Side-chain replacements in a minibinder against a Ruminococcus helix-turn-helix protein

A tyrosine stands out in the binding site of the target, a helix-turn-helix domain-containing protein from Ruminococcus. It lies near a phenylalanine, a group of leucines and several acidic residues. All structures and outcomes described here are model predictions, untested by experiment.

Target sequence: MKKYLIKEYRKEFNYTQAQLAELVGCDQPMIARWENIEEDSDKTISNENIIKLAKIFNVKPSQIDPSITMSLKELIDSARLDGQYIARNCKASELYSLKNKLVRDMEYHNRDEVCLDILLISSLGNYEFEFYYDLLCEKTMTSKFITITSSFINGLNYSDVSTHEEQ

Starting binder sequence: MLETLRKVFILVGRFVSSPKLIEIAAKNMVRFARRKGVSDEEADELMEELERIAEKYGGHEKAYETFLRVYKEDKRRRRRRR

This is the structural model for those sequences.
Amino acid sequence: MKKYLIKEYRKEFNYTQAQLAELVGCDQPMIARWENIEEDSDKTISNENIIKLAKIFNVKPSQIDPSITMSLKELIDSARLDGQYIARNCKASELYSLKNKLVRDMEYHNRDEVCLDILLISSLGNYEFEFYYDLLCEKTMTSKFITITSSFINGLNYSDVSTHEEQ
Amino acid sequence: MLETLRKVFILVGRFVSSPKLIEIAAKNMVRFARRKGVSDEEADELMEELERIAEKYGGHEKAYETFLRVYKEDKRRRRRRR
């Protein structure tokens, strides 16, 4: 029972530990140590490295470390990545109405509708609700919430959407 | 939490027409509910409410059928592991 889901993702991408280490910017023994951290261990991987791994595996940080607590910068980056994944997996025509609703609800400060829009759109990306649900339980249109949501929208509008198929 | 899932279902029926996307949303909502410890009784009650919503809003029938199928598949898999 490993604390972090690294080995499984590495094997899915057919990376050796040495190849993954090069992508992260560390040495191979470090990857070996990270993969072997037991669930009940006090040893941890830094949020910086969890975020690098998430980017490499094209998943969100919480899919590697379910207990992660992230800084504002990390939340902004994670939200953008989630938006990008959704844009890759959905046709622009399927997202058009939902994106427009989210943008409009943001413009009118319709906090409850923005929260529901984000939950719906994020669920289409095959990601866990838990991260966004916890944000939504704050129940305020704080600067933090607006900034993270804007980053999510920026990810949805990723200009390199040529990687997702058109119908 | 159950109220939030109900509200997301309403938006799915209103704004999502792709069967693939509806199924993805349903799978994610079931997975999330199970992680939060939603019981079979609570989930059954939610599904009954979703049925009532689908009867009231004609566009929600396909979403409900997909959600029901995904929920039943999840229950079947969980019973075999228990």
């Amino acid at each position: 029972m490993k604390k972090y889901l690294i080995k499984e993702y590495r094997k899915e991408f057919n990376y050796t530990q040495a190849q993954l280490a090069e992508l992260v910017g560390c040495d191979q023994p470090m990857i070996a140590r990270w993969e072997n951290i037991e669930e009940d261990s006090d040893k941890t991987i830094s949020n910086e490295n969890i975020i690098k791994l998430a980017k490499i595996f094209n998943v969100k940080p919480s899919q590697i470390d379910p207990s992660i607590t992230m800084s504002l910068k990390e939340l902004i980056d994670s939200a953008r990545l989630d938006g990008q994944y959704i844009a890759r997996n959905c046709k622009a025509s399927e997202l058009y109405s939902l994106k427009n609703k989210l943008v409009r609800d943001m413009e009118y400060h319709n906090r409850d509708e923005v929260c529901l829009d984000i939950l719906l759109i994020s669920s289409l990306g095959n990601y866990e609700f838990e991260f966004y649900y916890d944000l939504l339980c704050e129940k305020t249109m704080t600067s933090k919430f607006i900034t993270i949501t804007s980053s999510f929208i920026n990810g949805l509008n990723y200009s390199d959407v040529s990687t997702h198929e058109e119908q | 939490m159950l109220e939030t899932l109900r509200k997301v279902f309403i938006l799915v029926g209103r704004f999502v027409s792709s069967p693939k996307l509806i199924e993805i949303a349903a799978k994610n909502m079931v997975r999330f509910a199970r992680r939060k410890g939603v019981s079979d009784e609570e989930a059954d009650e939610l599904m009954e409410e979703l049925e009532r919503i689908a009867e009231k809003y004609g566009g929600h029938e396909k979403a409900y059928e997909t959600f029901l199928r995904v929920y039943k598949e999840d229950k079947r898999r969980r019973r075999r592991r228990r």

The 82-residue binder meets the site mainly through its first two helices and their connecting loop. Each design is built from and compared with the reference, the best design up to that point.

Design 1. From what the model says, replacing binder Asn28 with His likely diminishes binding. In helix 2, Asn28 rests against target Ser123 and hydrogen-bonds to its backbone. The bulkier ring may be unable to reproduce that geometry, although the variant's pose is too uncertain to tell.

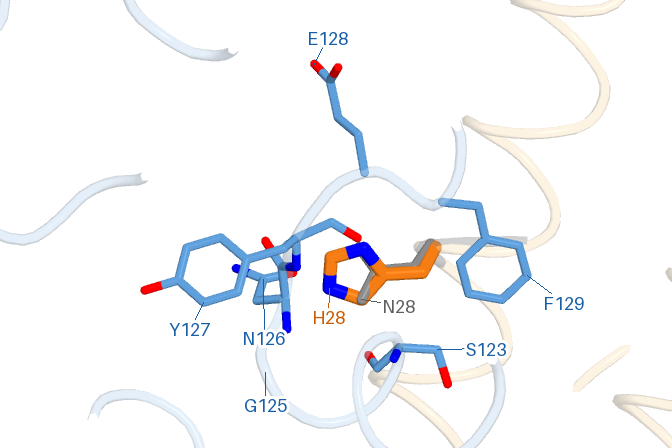
Asn28 to His near target Ser123 and Asn126, with the old side chain gray, the new one orange and target residues blue. These views use one predicted model apiece and draw its polar contacts as dashes; the text goes by what most predictions agree on, which may be fewer bonds.

Design 2. Changing binder Ala25 to Leu and Arg81 to Asn gives a better predicted binder. Ala25, in helix 2, only grazes target Ser123 and Leu124, whereas leucine packs against both and reaches Leu120. Binder Lys36 also gains contact with target Tyr133. Position 81, in helix 4, has no persistent target contact with either residue. Added nonpolar packing could contribute, but neither replacement is tested alone. This design becomes the reference.

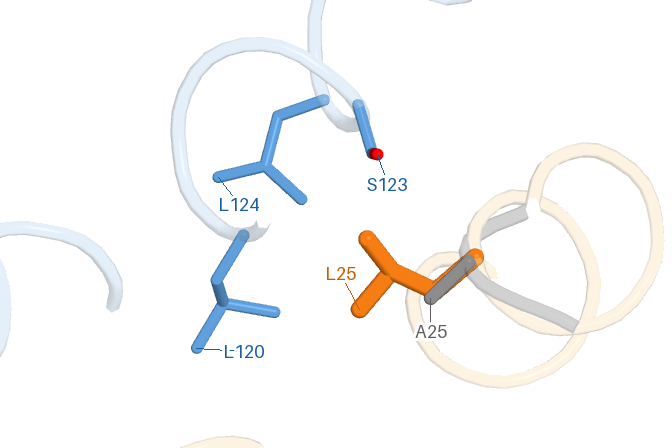
Ala25 to Leu beside target Leu120, Ser123 and Leu124.

Design 3. With binder Leu11 changed to Ser and Leu21 to Ile, predicted affinity falls far below the reference. Leu11, in helix 1, lies against target Lys101, Leu116 and Leu120; the small, polar serine only brushes the two leucines. Ile21, in helix 2, preserves the contacts with target Glu94 and Leu124, while binder Phe15 loses target Leu98. Thinner hydrophobic packing along helix 1 is a plausible cause, though the replacements are not separated.

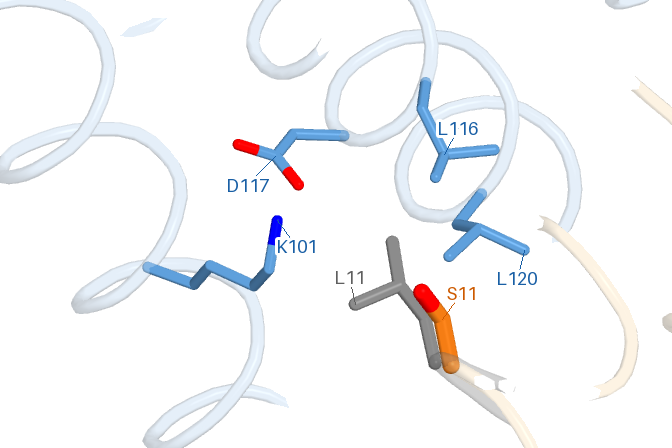
Leu11 to Ser near target Lys101, Leu116 and Leu120.

Design 4. After replacement of Leu11 with Gly and Leu21 with Ala, the binder is expected to grip the target much less well. No reliable pose emerges. Both changes strip away nonpolar surface, one facing target Leu116 and Leu120 and the other facing Leu124, and glycine may also destabilize helix 1.

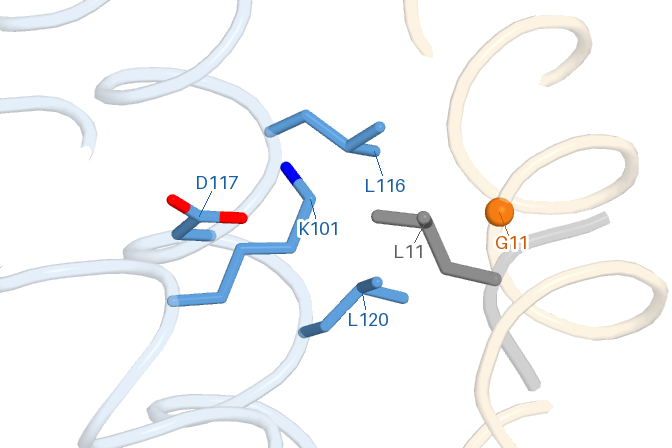
Leu11 to Gly near target Lys101, Leu116 and Leu120.

Design 5. Changing binder Ile24 and Lys36 both to Leu appears, in the model, to impair binding severely. Both sit in helix 2. In the reference, Ile24 contacts target Asn126, while Lys36 lies against Tyr133 and forms a salt bridge with Asp134. Leucine cannot supply that charge, but without a dependable pose the decline cannot be assigned to either position.

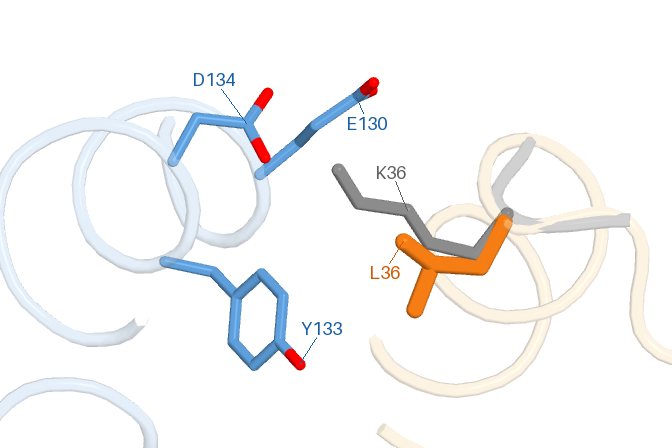
Lys36 to Leu near target Glu130, Tyr133 and Asp134.

Design 6. For binder Asn81 to Leu, predicted binding deteriorates relative to the reference. Neither side chain contacts the target consistently, yet the pose shifts. Binder Lys7 and Leu11 leave target Leu116 for Asp112, Leu11 also loses Leu120, and binder Phe15 gains Glu113. Exchanging leucine partners for acidic ones probably suits the nonpolar residues poorly, but the contacts do not explain why position 81 moves the binder.

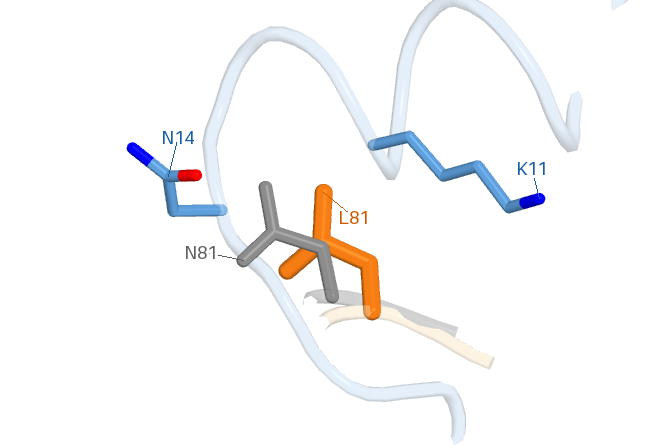
Asn81 to Leu, shown with target Lys11 and Asn14.

Design 7. The model indicates that binder Arg35 to Met likely diminishes binding greatly. From helix 2, Arg35 forms salt bridges with target Glu8, Glu12 and Glu130 and packs against Tyr9. Methionine is similarly long but uncharged, and the variant cannot be placed with confidence. This single replacement suggests that the acidic cluster needs a positive partner.

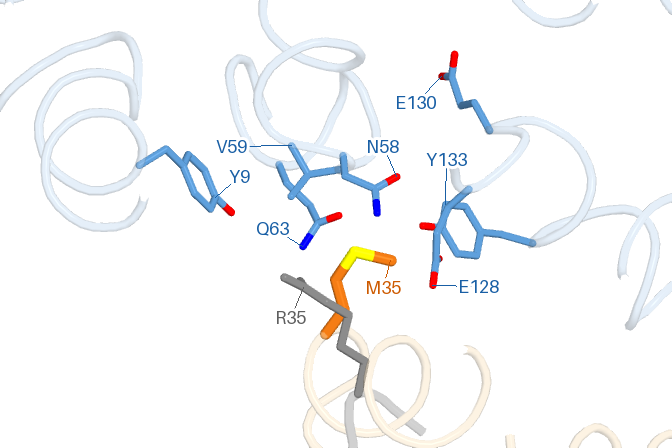
Arg35 to Met, shown with target Tyr9, Glu130 and Tyr133.

Design 8. Binder Met1 to Trp together with Arg35 to Gln yields a far worse predicted binder. Met1, at the chain's start, only lightly touches target Tyr133, and the uncertain pose leaves the larger ring's effect unknown. Glutamine can hydrogen-bond to the target glutamates but cannot balance their charge, consistent with the methionine result.

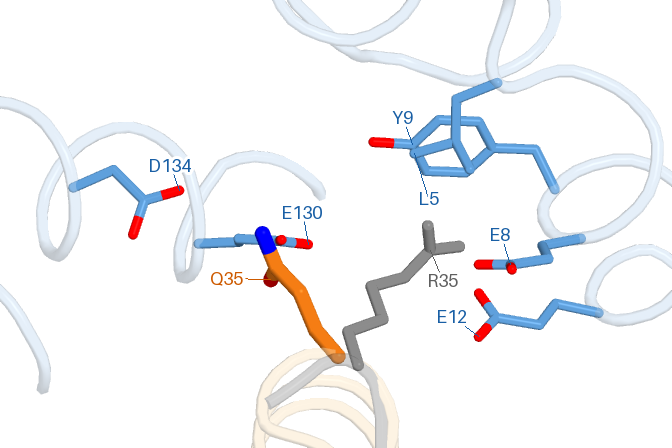
Arg35 to Gln near target Glu8, Tyr9, Glu12 and Glu130.

Design 9. For binder Phe32 to Lys, computed affinity declines sharply from the reference. The helix 2 phenylalanine nestles against target Phe129, Glu130 and Tyr133, and the lysine variant finds no convincing pose. Despite the nearby glutamate, a flexible, charged chain seems a poor substitute for a flat ring among aromatic neighbors.

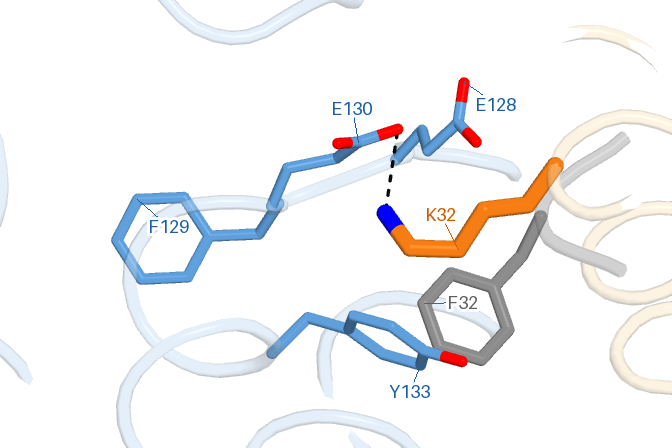
Phe32 to Lys beside target Phe129, Glu130 and Tyr133.

Design 10. With Arg35 changed to Glu and Asn81 to Ser, the binder is predicted to hold the target far more weakly. Its placement is again unresolved. Position 81 has no lasting contact to lose, whereas Glu35 would bring negative charge to target Glu8, Glu12 and Glu130. Repulsion is plausible, although simply removing the positive charge already accompanies a large decline.

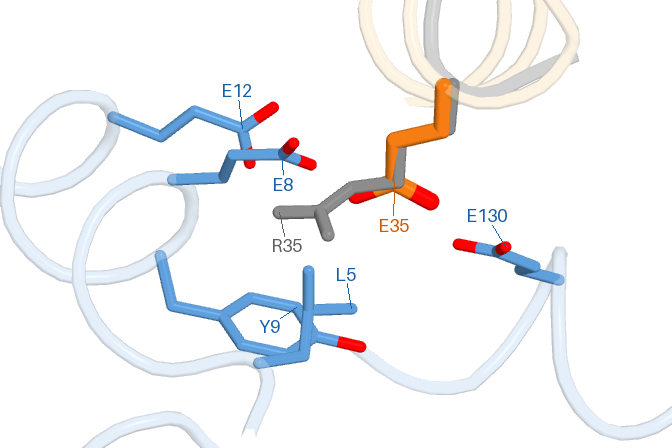
Arg35 to Glu near target Glu8, Glu12 and Glu130.

Design 11. Binder Leu21 to Ser with Asn28 to Gly appears to impair modelled binding markedly. The replacements remove the side chain packed against target Glu94 and Leu124 and the amide bonded to the backbone of target Ser123. Either loss, or a more flexible helix 2, could be responsible, and no trustworthy pose distinguishes them.

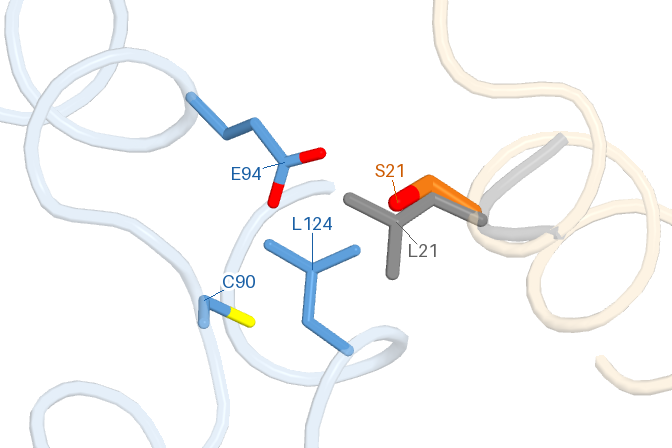
Leu21 to Ser near target Cys90, Glu94 and Leu124.

Design 12. For binder Val8 to Ile, predicted binding improves on the reference. In helix 1, valine only skims target Leu116, Leu119 and Leu120, whereas isoleucine reaches Phe129. Elsewhere, binder Thr4 gains target Tyr133, and binder Asn28 and Arg31 gain hydrogen bonds to the target backbone at Gly125 and Asn126, respectively. Binder Phe15 loses target Ser97. The extra carbon probably fills the hydrophobic surface better and may adjust how the binder sits. This design becomes the reference.

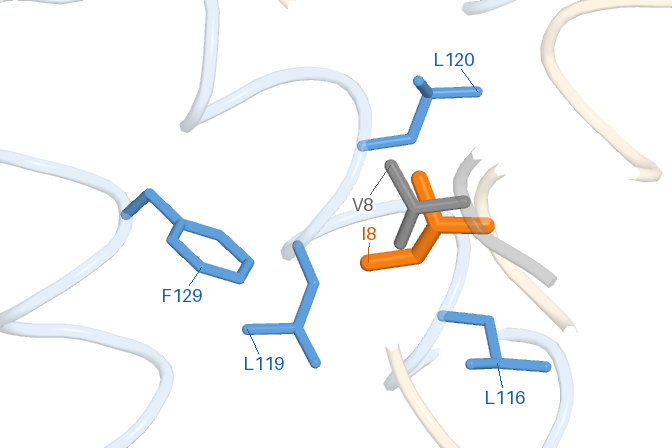
Val8 to Ile among target Leu116, Leu119, Leu120 and Phe129.

Design 13. According to the model, binder Ile24 to Asn with Leu25 to Ala likely enhances binding. Asn24 retains isoleucine's packing on target Leu124 and adds a hydrogen bond to its backbone. Ala25 gives up target Leu120 and Leu124 but forms a backbone-to-backbone hydrogen bond with Ser123. In the binder's loop, Ser17 and Ser18 gain hydrogen bonds to target Glu94, and Val16 moves from target Leu98 to Leu124. Binder Ile8 loses target Phe129, and binder Leu11 loses Leu116. The new polar contacts may outweigh the lost packing, so bulk at position 25 is evidently dispensable alongside Asn24. Both replacements enter the reference.

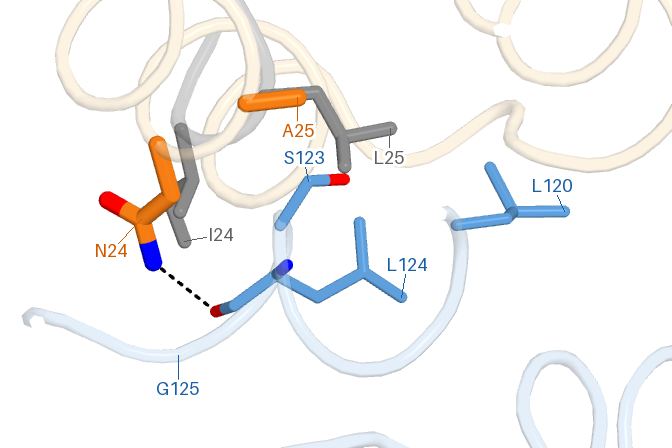
Leu25 to Ala and Ile24 to Asn beside target Leu120, Ser123 and Leu124.

Design 14. Binder Val16 to Ile and Leu21 to Gln together make a much poorer predicted binder. Both original residues contact target Leu124, and Leu21 also covers Cys90 and Glu94. A polar amide may suit this spot badly, or the larger loop residue may crowd it; the pose is too doubtful to decide.

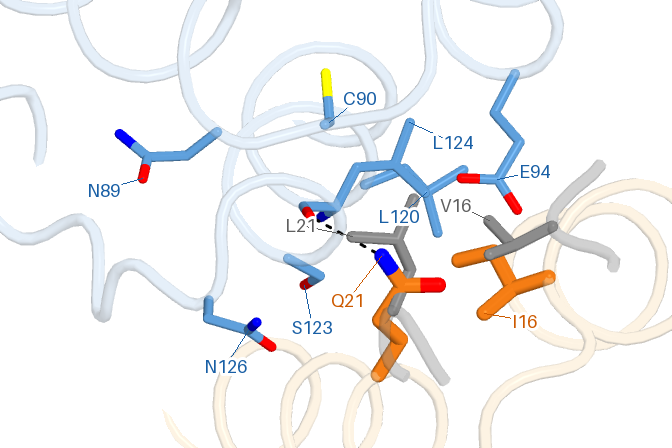
Leu21 to Gln and Val16 to Ile near target Cys90, Glu94 and Leu124.

Design 15. For binder Asn24 to Tyr, expected affinity drops well below the reference. The hydrogen bond to the target Leu124 backbone disappears, and tyrosine makes only glancing contact with Ser123, Leu124 and Asn126. Binder Val16 loses target Leu124, while binder Ala25 and Asn28 lose hydrogen bonds to Ser123 and Asn126, respectively. The large ring probably prevents close approach to this stretch of backbone.

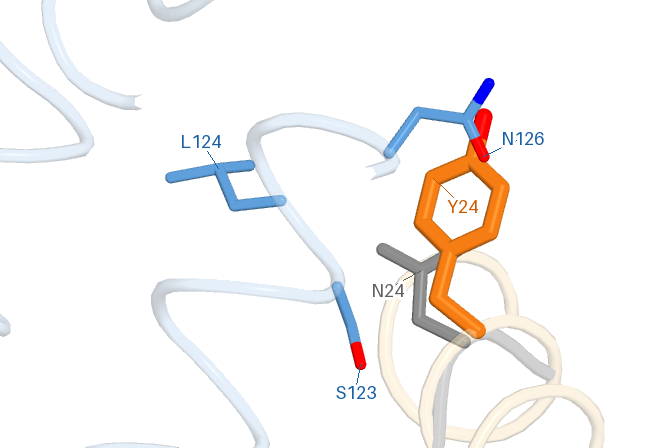
Asn24 to Tyr near target Ser123, Leu124 and Asn126.

Design 16. With Val12 changed to Ser and Arg31 to Lys, the binder's predicted grip is much weaker. Position 12, in helix 1, only grazes target Leu120 either way. Arg31, in helix 2, contacts target Glu12 and Tyr127, hydrogen-bonds to the Asn126 backbone and pairs with Glu130; lysine sustains none of this. Binder Ala25 and Asn28 also lose hydrogen bonds, and binder Leu11 trades target Leu120 for Leu116. Arginine's broad guanidinium group may matter beyond its charge, though Ser12 could contribute.

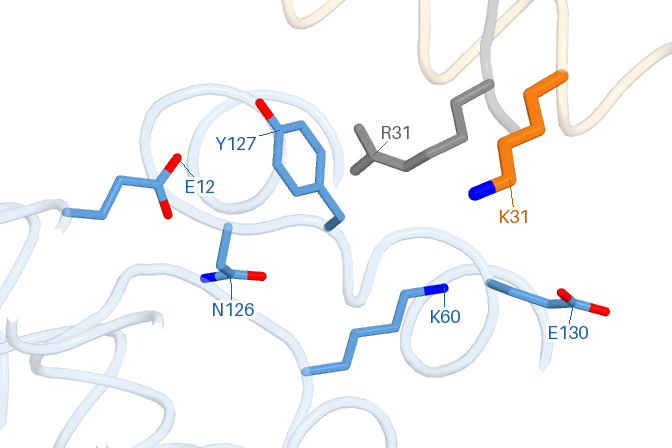
Arg31 to Lys near target Glu12, Asn126, Tyr127 and Glu130.

Design 17. Binder Leu11 to Ile appears to impair predicted binding substantially. Both isomers pack on target Leu120, but binder Lys7, Phe15 and Leu21 lose target Leu116, Lys101 and Leu124, respectively. Branching closer to the backbone may alter how helix 1 sits, suggesting that shape matters here as well as hydrophobicity.

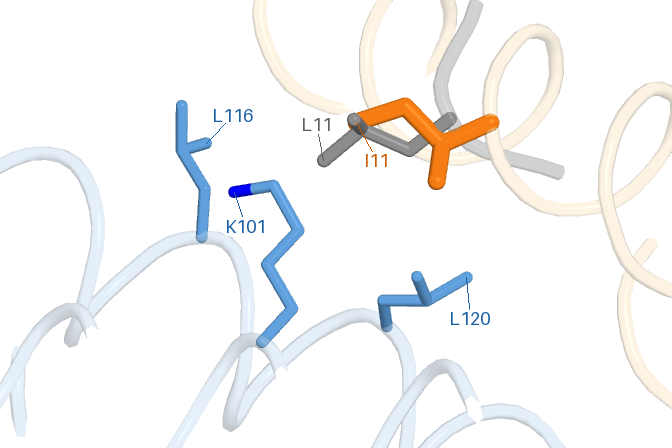
Leu11 to Ile near target Lys101, Leu116 and Leu120.

The best design overall is design 13, predicted to bind far better than the start and with a confidently modelled interface. It carries Val8 to Ile, Ile24 to Asn and Arg81 to Asn, with position 25 back at alanine.

Final binder sequence: MLETLRKIFILVGRFVSSPKLIENAAKNMVRFARRKGVSDEEADELMEELERIAEKYGGHEKAYETFLRVYKEDKRRRRRNR

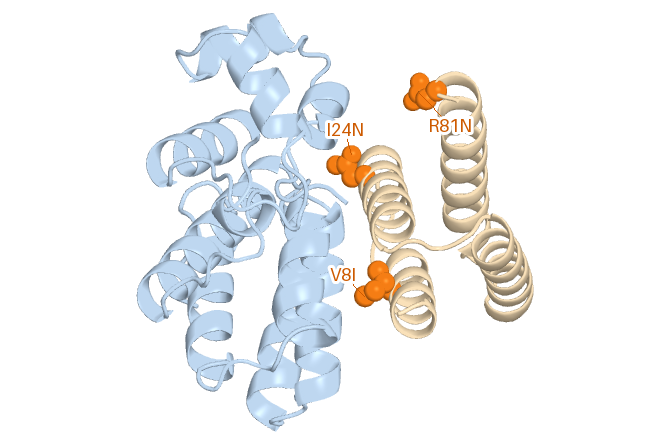
The final complex, with the target pale blue, the binder pale orange and side chains that differ from the start as orange spheres.

Against this target, the predictions favor well-fitted nonpolar side chains at binder positions 8 and 11: isoleucine, which finally packs on target Leu119 and Leu120, and leucine on Leu120. They also favor Phe32 against target Phe129 and Tyr133 and, on evidence from paired replacements only, Leu21 against Leu124. The target backbone from Ser123 to Asn126 is best met by compact hydrogen-bonding partners, here binder Asn24, Ala25 and Asn28. The target's acidic residues call for positive charge, chiefly binder Arg35, with Arg31 and Lys36 less firmly established. The predictions argue against rings at binder positions 24 and 28, lysine at 32, neutral or acidic residues at 35, and smaller or differently branched residues at 11.